# Designing a nanobody against the YlxR family protein of Gleimia hominis

This site on the YlxR family protein of Gleimia hominis poses a mixed chemical problem. Its strands present aromatic and aliphatic side chains, while nearby helices and loops carry acids and amides. A binder has to cover the nonpolar surface without leaving those polar groups stripped of water and unpaired.

Target sequence: MSPVYTDRNVPVRTCVGCRRRKPASDMVRYVWDASAQTVVLDSARKRPGRGAWMCDDPKCQQRAERTRAFNRAFRL

Starting nanobody: DVQLQESGGGLVQAGGSLRLSCAASGSVSRFPIMGWWRQAPGKEREFVARITSEGSTKLADSVKGRFTISIDSAENTLALQMNRLKPEDTAVYYCFAFGVDMYWGQGTQVTVSS

Structure prediction before any mutation:
Amino acid sequence: MSPVYTDRNVPVRTCVGCRRRKPASDMVRYVWDASAQTVVLDSARKRPGRGAWMCDDPKCQQRAERTRAFNRAFRL
Amino acid sequence: DVQLQESGGGLVQAGGSLRLSCAASGSVSRFPIMGWWRQAPGKEREFVARITSEGSTKLADSVKGRFTISIDSAENTLALQMNRLKPEDTAVYYCFAFGVDMYWGQGTQVTVSS
């Protein structure tokens, strides 16, 4: 019995790297910290503000850098 | 402006160890992800390891159990400890830091002789 099939309430988000839509549980949340002027990891999903979501995959990191995905997501 | 500089590369015999360091001109704590990629002659760049600002690590399957990635906050450096080196580890190793932008070092040569 796989509980994954019974947990259909997990929100779906778009990875800013690969642009695929996946359950948020499969990705890492990042937020903009305006006081520190930096992007921060939010693995506990507790930080306030606009989130950007990305797969924990080096290829997605490369794509996000190439396309300036965090600049767009955080309106920087 | 962030500049990254690798050190610790060189020639080592198979089975040996080497420790790479990456110094940053800015604070390493500002980056959610730092790590290492490598490129052997004639091959595409390949992921080696990354560490997050929360301390989580990920290593490529080819180096698991042999390499360790860490941050020294007091020295503001990223390190890669490489043990039981093999000739196939021969490559230029690049430090990276990823946040809004991605920053790369110039690379350091690691050569493992049999």
């Amino acid at each position: 019995m796989s509980p994954v099939y019974t947990d259909r309430n997990v929100p779906v988000r778009t990875c800013v790297g690969c642009r695929r839509r996946k359950p948020a549980s499969d990705m890492v949340r990042y937020v903009w910290d305006a006081s520190a002027q930096t992007v921060v990891l939010d693995s506990a999903r507790k930080r306030p503000g606009r989130g950007a979501w990305m797969c924990d995959d080096p290829k997605c990191q490369q794509r996000a850098e190439r396309t300036r995905a965090f600049n767009r997501a955080f309106r920087l | 402006d962030v500049q990254l500089q690798e050190s610790g590369g060189g020639l080592v015999q198979a089975g040996g160890s080497l420790r790479l360091s990456c110094a940053a001109s800015g604070s390493v704590s500002r980056f959610p992800i730092m790590g290492w990629w490598r490129q052997a002659p004639g091959k595409e760049r390949e992921f080696v390891a990354r560490i997050t600002s929360e301390g989580s690590t990920k290593l490529a399957d080819s180096v698991k159990g042999r390499f360790t990635i860490s941050i020294d906050s007091a020295e503001n450096t990223l390190a890669l400890q490489m043990n039981r080196l093999k000739p196939e580890d021969t490559a230029v190793y690049y430090c990276f830091a990823f946040g809004v932008d991605m920053y790369w070092g110039q690379g350091t040569q690691v050569t493992v002789s049999s």

All structures and binding outcomes here are computed, not measured. Numbering runs sequentially along each chain and follows no antibody scheme. Each variant is built on and compared with the current lead, initially the starting nanobody.

1. R30K, P32M and M102R change three binder contacts. In CDR1, Arg30 hydrogen-bonds to target Ala36 and Thr38, and Pro32 rests on target Tyr30, Val39 and Leu41; in CDR3, Met102 lies against target Glu65. Predicted affinity decreases. Met32 reaches target Phe70 and Arg102 forms a salt bridge with Glu65, but the Ala36 bond disappears and binder Ile33, Phe98 and Val100 lose some packing, which may outweigh the gains.

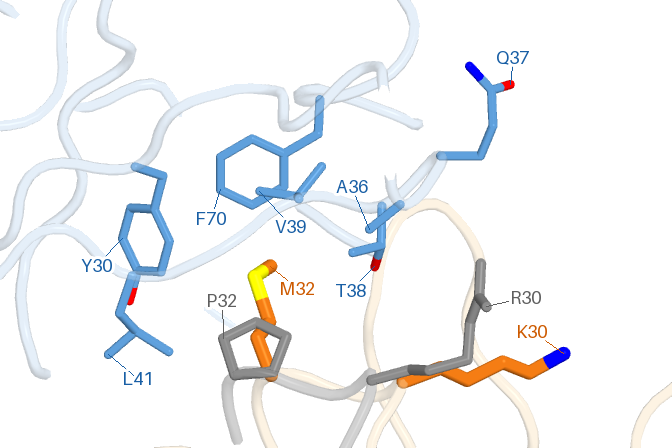
P32M and R30K near target Tyr30, Ala36, Thr38 and Val39, with old side chains gray, new ones orange and target residues blue. Dashes in these pictures mark polar contacts in a single prediction; the text goes by what most predictions agree on, which may be fewer bonds.

2. P32Y and T52R replace the same proline and CDR2 Thr52, both of which touch target Leu41. The variant is predicted to bind far more weakly. No reliable pose emerges, so contacts cannot explain the result.

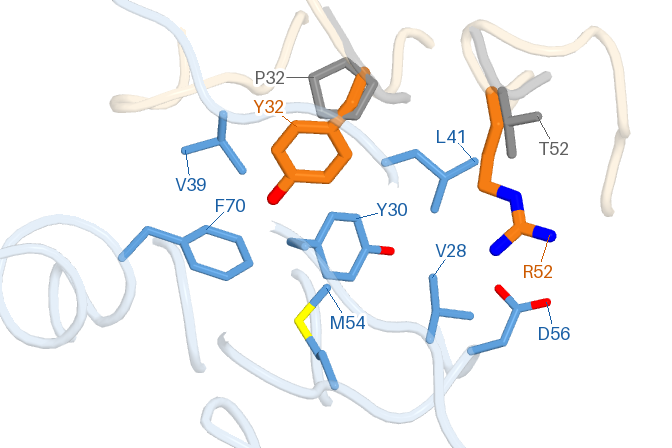
P32Y and T52R beside target Val28, Tyr30, Val39 and Leu41.

3. P32Y now comes with I33L, at a CDR1 isoleucine lying against target Tyr30 and Gln61. The calculation strongly disfavors the pair and leaves the binder's placement uncertain. I suspect the tyrosine is too bulky for the proline's place, although it is not tested alone.

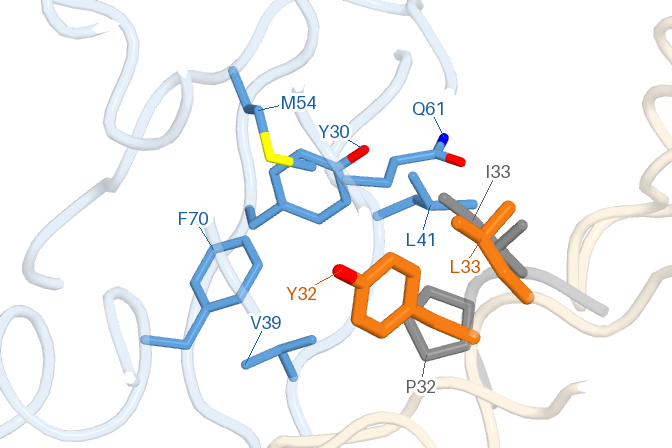
P32Y and I33L with target Tyr30, Val39, Leu41 and Gln61.

4. I33K puts a charge at that isoleucine, and K58D reverses the charge of a CDR2 lysine that hydrogen-bonds to the backbone of target Asp56. The modelled interaction gets weaker. Lys33 hydrogen-bonds to target Tyr30 and Gln61, while Asp58 finds no lasting partner. Desolvating the lysine or placing an acid near Asp56 could each be costly.

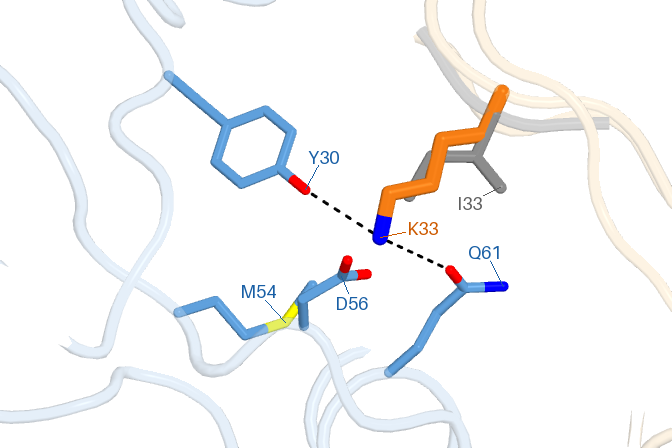
I33K beside target Tyr30, Met54, Asp56 and Gln61.

5. P32Y and I33S alter both binder residues that cover target Tyr30. Predicted affinity is much lower, and the complex has no dependable geometry. A smaller neighbor apparently does not make the tyrosine acceptable.

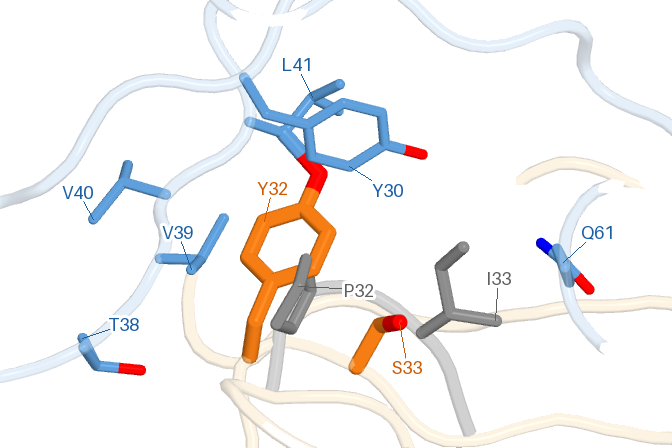
P32Y and I33S near target Tyr30, Val39 and Gln61.

6. P32I accompanies F98L, which removes a CDR3 ring nestled among target Met54, Gln61, Glu65 and Phe70. This variant is predicted to bind more weakly. Leu98 retains only Phe70, while Ile32 trades target Leu41 for Val40 and Phe70. Lost aromatic surface is a plausible cause, though the shift in CDR1 may contribute.

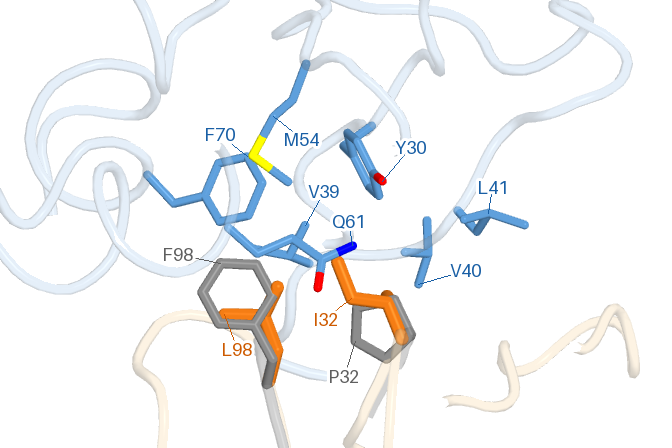
P32I and F98L among target Tyr30, Val39, Met54 and Phe70.

7. R30Q and F98D replace the arginine that bonds to the backbone of target Ala36 and the same CDR3 ring. Predicted affinity decreases sharply. There is no trustworthy pose to inspect, but burying a carboxylate beside target Met54 and Phe70 would probably be expensive.

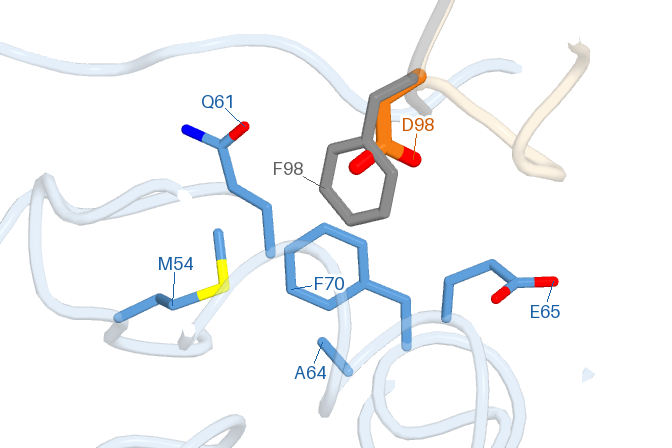
F98D laid onto the current lead's pose, near target Met54, Glu65 and Phe70.

8. I33Q changes the isoleucine on target Tyr30 and Gln61, and D101L changes a CDR3 aspartate that only grazes target Asn71. The pair is disfavored by the calculation. Gln33 hydrogen-bonds to Tyr30 but loses the isoleucine's packing, and Leu101 stays peripheral. The polar bond may be a poor exchange for nonpolar contact.

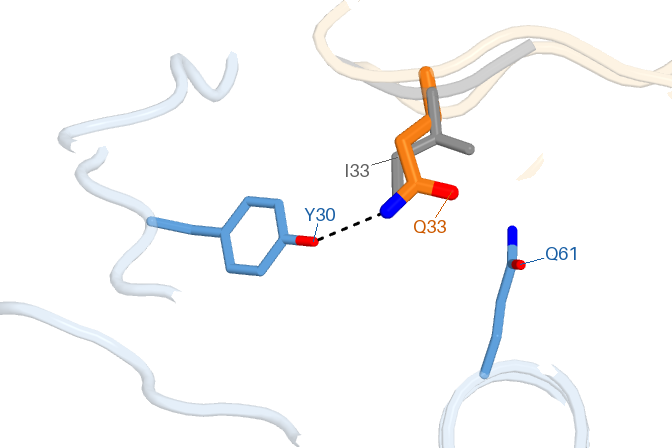
I33Q with target Tyr30 and Gln61.

9. T52R and E54D alter two CDR2 residues on target Leu41, with Glu54 also hydrogen-bonding to target Ser43. Predicted affinity increases, and this becomes the current lead. Arg52 spans target Val28 and Leu41, the shorter Asp54 keeps the glutamate's contacts, and binder Phe96, Phe98 and Met102 gain helix packing. Arginine's long aliphatic stem may supply useful reach. Its presence here also points to P32Y as the likelier problem in variant 2.

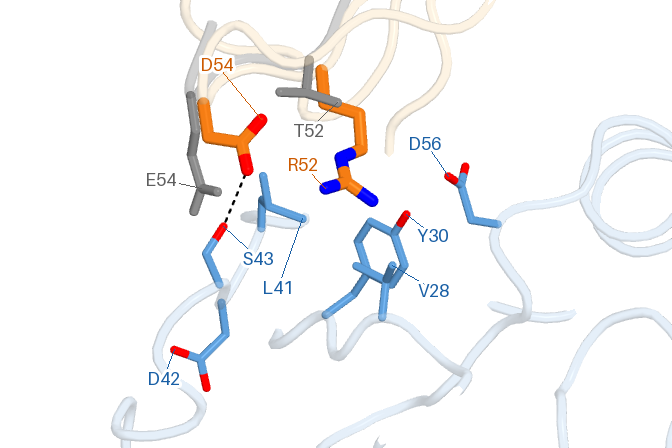
T52R and E54D beside target Val28, Leu41 and Ser43.

10. P32I, G99L and M102K replace the CDR1 proline, a CDR3 glycine that skims target Val39 and Phe70, and the methionine now on target Gln61 and Glu65. The modelled interaction gets much weaker. With no settled pose, crowding by the larger side chains at 32 and 99 is only a guess.

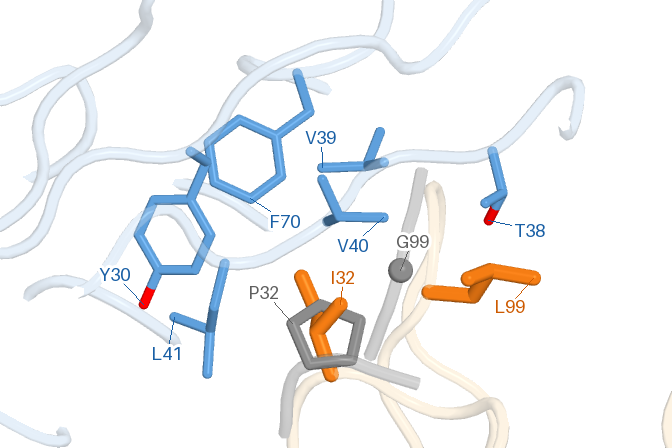
P32I and G99L near target Tyr30, Val39 and Phe70.

11. I33Q, R52P and M102K change the binder's contacts with target Tyr30, with Val28 and Leu41, and with Gln61 and Glu65, respectively. Predicted affinity is far lower. The binder cannot be placed with confidence, perhaps because several packing sites are disturbed together or because proline distorts CDR2.

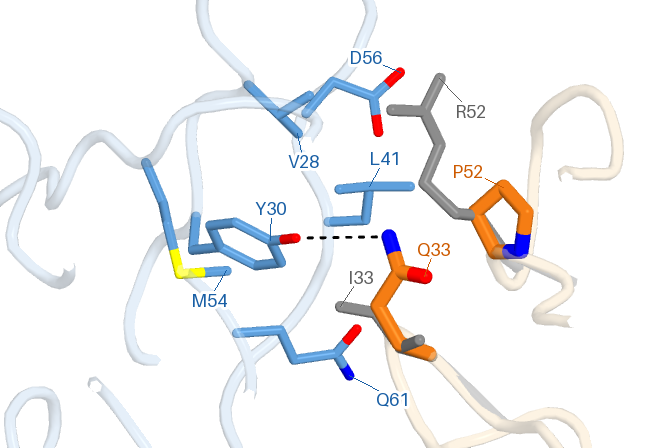
I33Q and R52P with target Val28, Tyr30 and Leu41.

12. R50H and D101T each replace a salt-bridge partner: in the current lead, CDR2 Arg50 pairs with target Asp56, and CDR3 Asp101 with target Arg68. The variant is predicted to bind more tightly, and both mutations carry forward. His50 hydrogen-bonds to target Asp56 and Gln61, while Thr101 scarcely meets Arg68, and binder Lys58 loses its bond to Asp56. Salt bridges often barely repay their desolvation cost, so a compact polar ring may serve better, but the contacts do not clearly explain the gain.

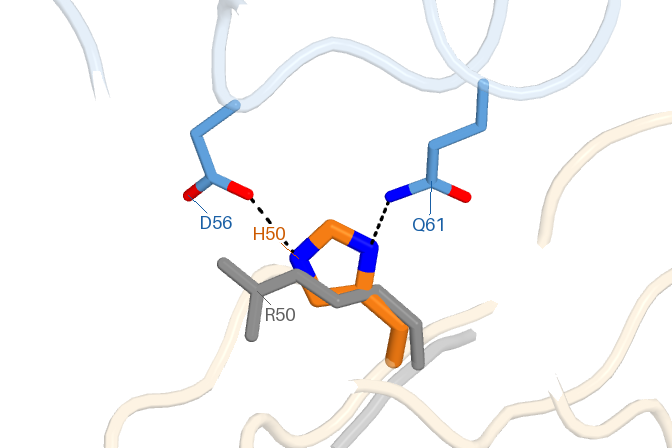
R50H with target Asp56 and Gln61.

13. K58L, F98W and G99S come together. Binder Lys58 now lies on target Asp56 and Pro58; Phe98 meets target Met54, Gln61, Ala64 and Phe70; Gly99 makes only glancing contact. The calculation favors this variant, making it the current lead. Trp98 keeps Phe70 but exchanges the other partners for target Tyr30 and Val39. Leu58 stays against Asp56, and Ser99 remains marginal. Binder Val100 also gains Phe70, and the backbone of binder Met102 bonds to target Glu65, although His50 loses Gln61. The larger indole may bridge the nonpolar strand and helix surfaces, but its contribution is not isolated.

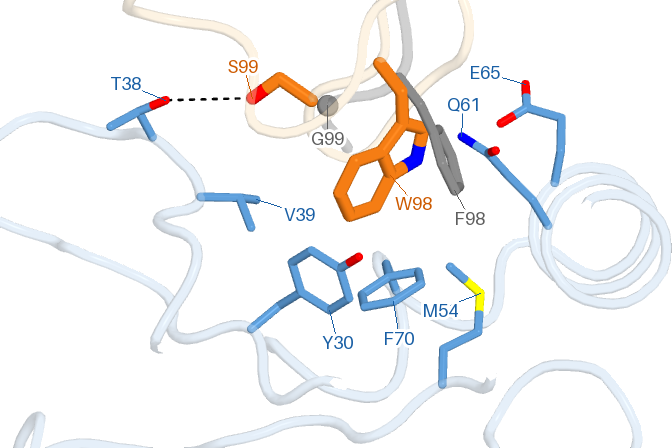
F98W and G99S among target Tyr30, Val39, Met54 and Phe70.

14. R52T and W98F restore starting residues where the binder now touches target Val28 and the Tyr30, Val39 and Phe70 patch, while S99D replaces a serine that brushes target Thr38 and Val39. Predicted affinity decreases steeply. Thr52 hardly reaches the target, Phe98 meets only target Glu65 and Phe70, and hydrogen bonds to target Ser43 and Glu65 disappear. Reduced packing probably matters, as may the unpaired charge of Asp99 beside nonpolar surface.

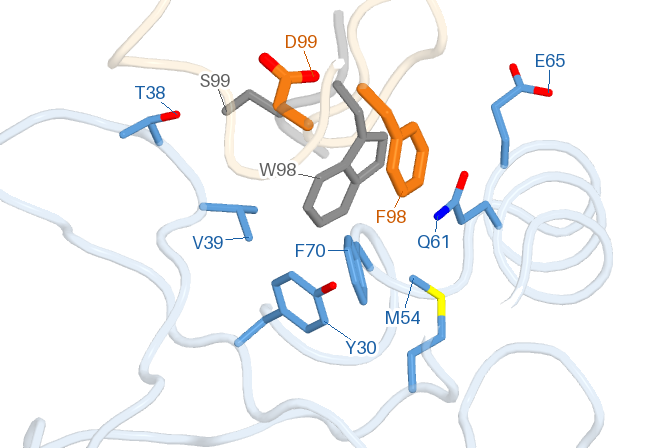
W98F and S99D near target Tyr30, Val39, Glu65 and Phe70.

15. P32K replaces the proline, now seated on target Tyr30, Val39 and Val40, and T101I replaces a threonine barely in reach of target Glu65. The variant is strongly disfavored by the calculation. No convincing pose results, but a lysine charge against that hydrophobic patch seems the likelier cause.

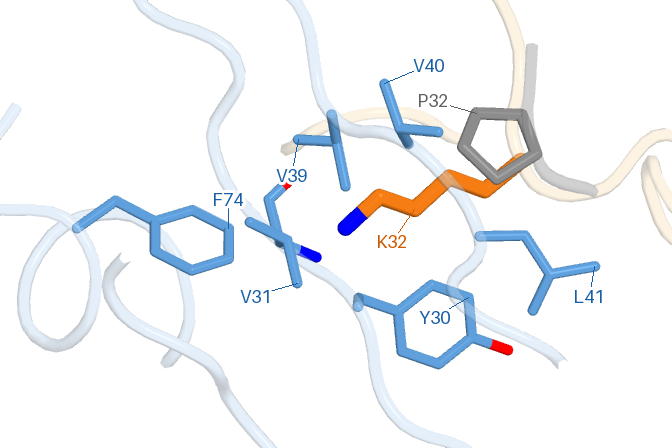
P32K laid onto the current lead's pose, beside target Tyr30, Val39 and Val40.

16. P32V changes the same proline, and S53Y enlarges a CDR2 serine at the fringe of target Leu41. The modelled interaction becomes far weaker. Val32 keeps the proline's partners and Tyr53 adds little contact, yet binder Ile33 loses target Tyr30, and Trp98 loses both Tyr30 and Val39. Either mutation might shift how the loops sit on the strands.

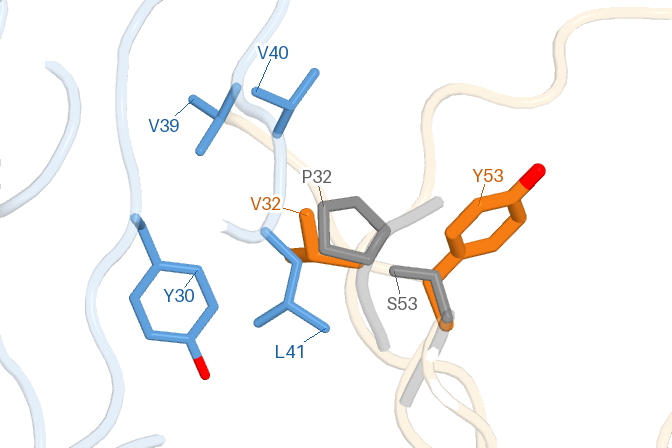
P32V and S53Y with target Tyr30, Val39, Val40 and Leu41.

The best design is variant 13, carrying R50H, T52R, E54D, K58L, F98W, G99S and D101T. Its predicted affinity is much higher than that of the starting nanobody, and its interface is modelled with confidence.

Final nanobody: DVQLQESGGGLVQAGGSLRLSCAASGSVSRFPIMGWWRQAPGKEREFVAHIRSDGSTLLADSVKGRFTISIDSAENTLALQMNRLKPEDTAVYYCFAWSVTMYWGQGTQVTVSS

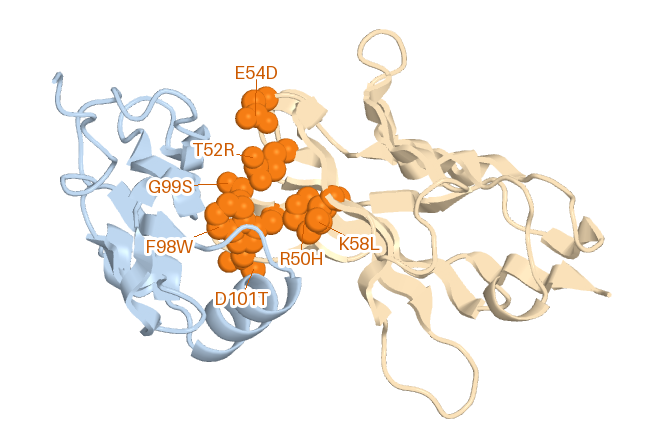
The whole final complex, with the target pale blue, the binder pale orange and side chains that differ from the start as orange spheres.

The predictions favor a binder that closely covers target Tyr30, Val39 and Phe70, using a compact proline at 32, a nonpolar isoleucine at 33 and a large aromatic at 98. Binder Val100 extends this cover to target Trp32 and Leu76, while framework Trp37 and Phe47 rest on target Pro58, though none of these three is varied. Binder Met102 lies along the helix at target Gln61 and Glu65.

In CDR2, the favored combination has histidine at 50 bonding to target Asp56, a long side chain at 52 reaching target Val28, aspartate at 54 bonding to target Ser43, and leucine at 58. Because mutations always come in groups, these individual preferences are inferences. The predictions argue against replacing binder Pro32, making 33 polar, shrinking 98, or placing charge at 32, 98, 99 or 102, and against accepting a new hydrogen bond or salt bridge at the expense of nonpolar packing.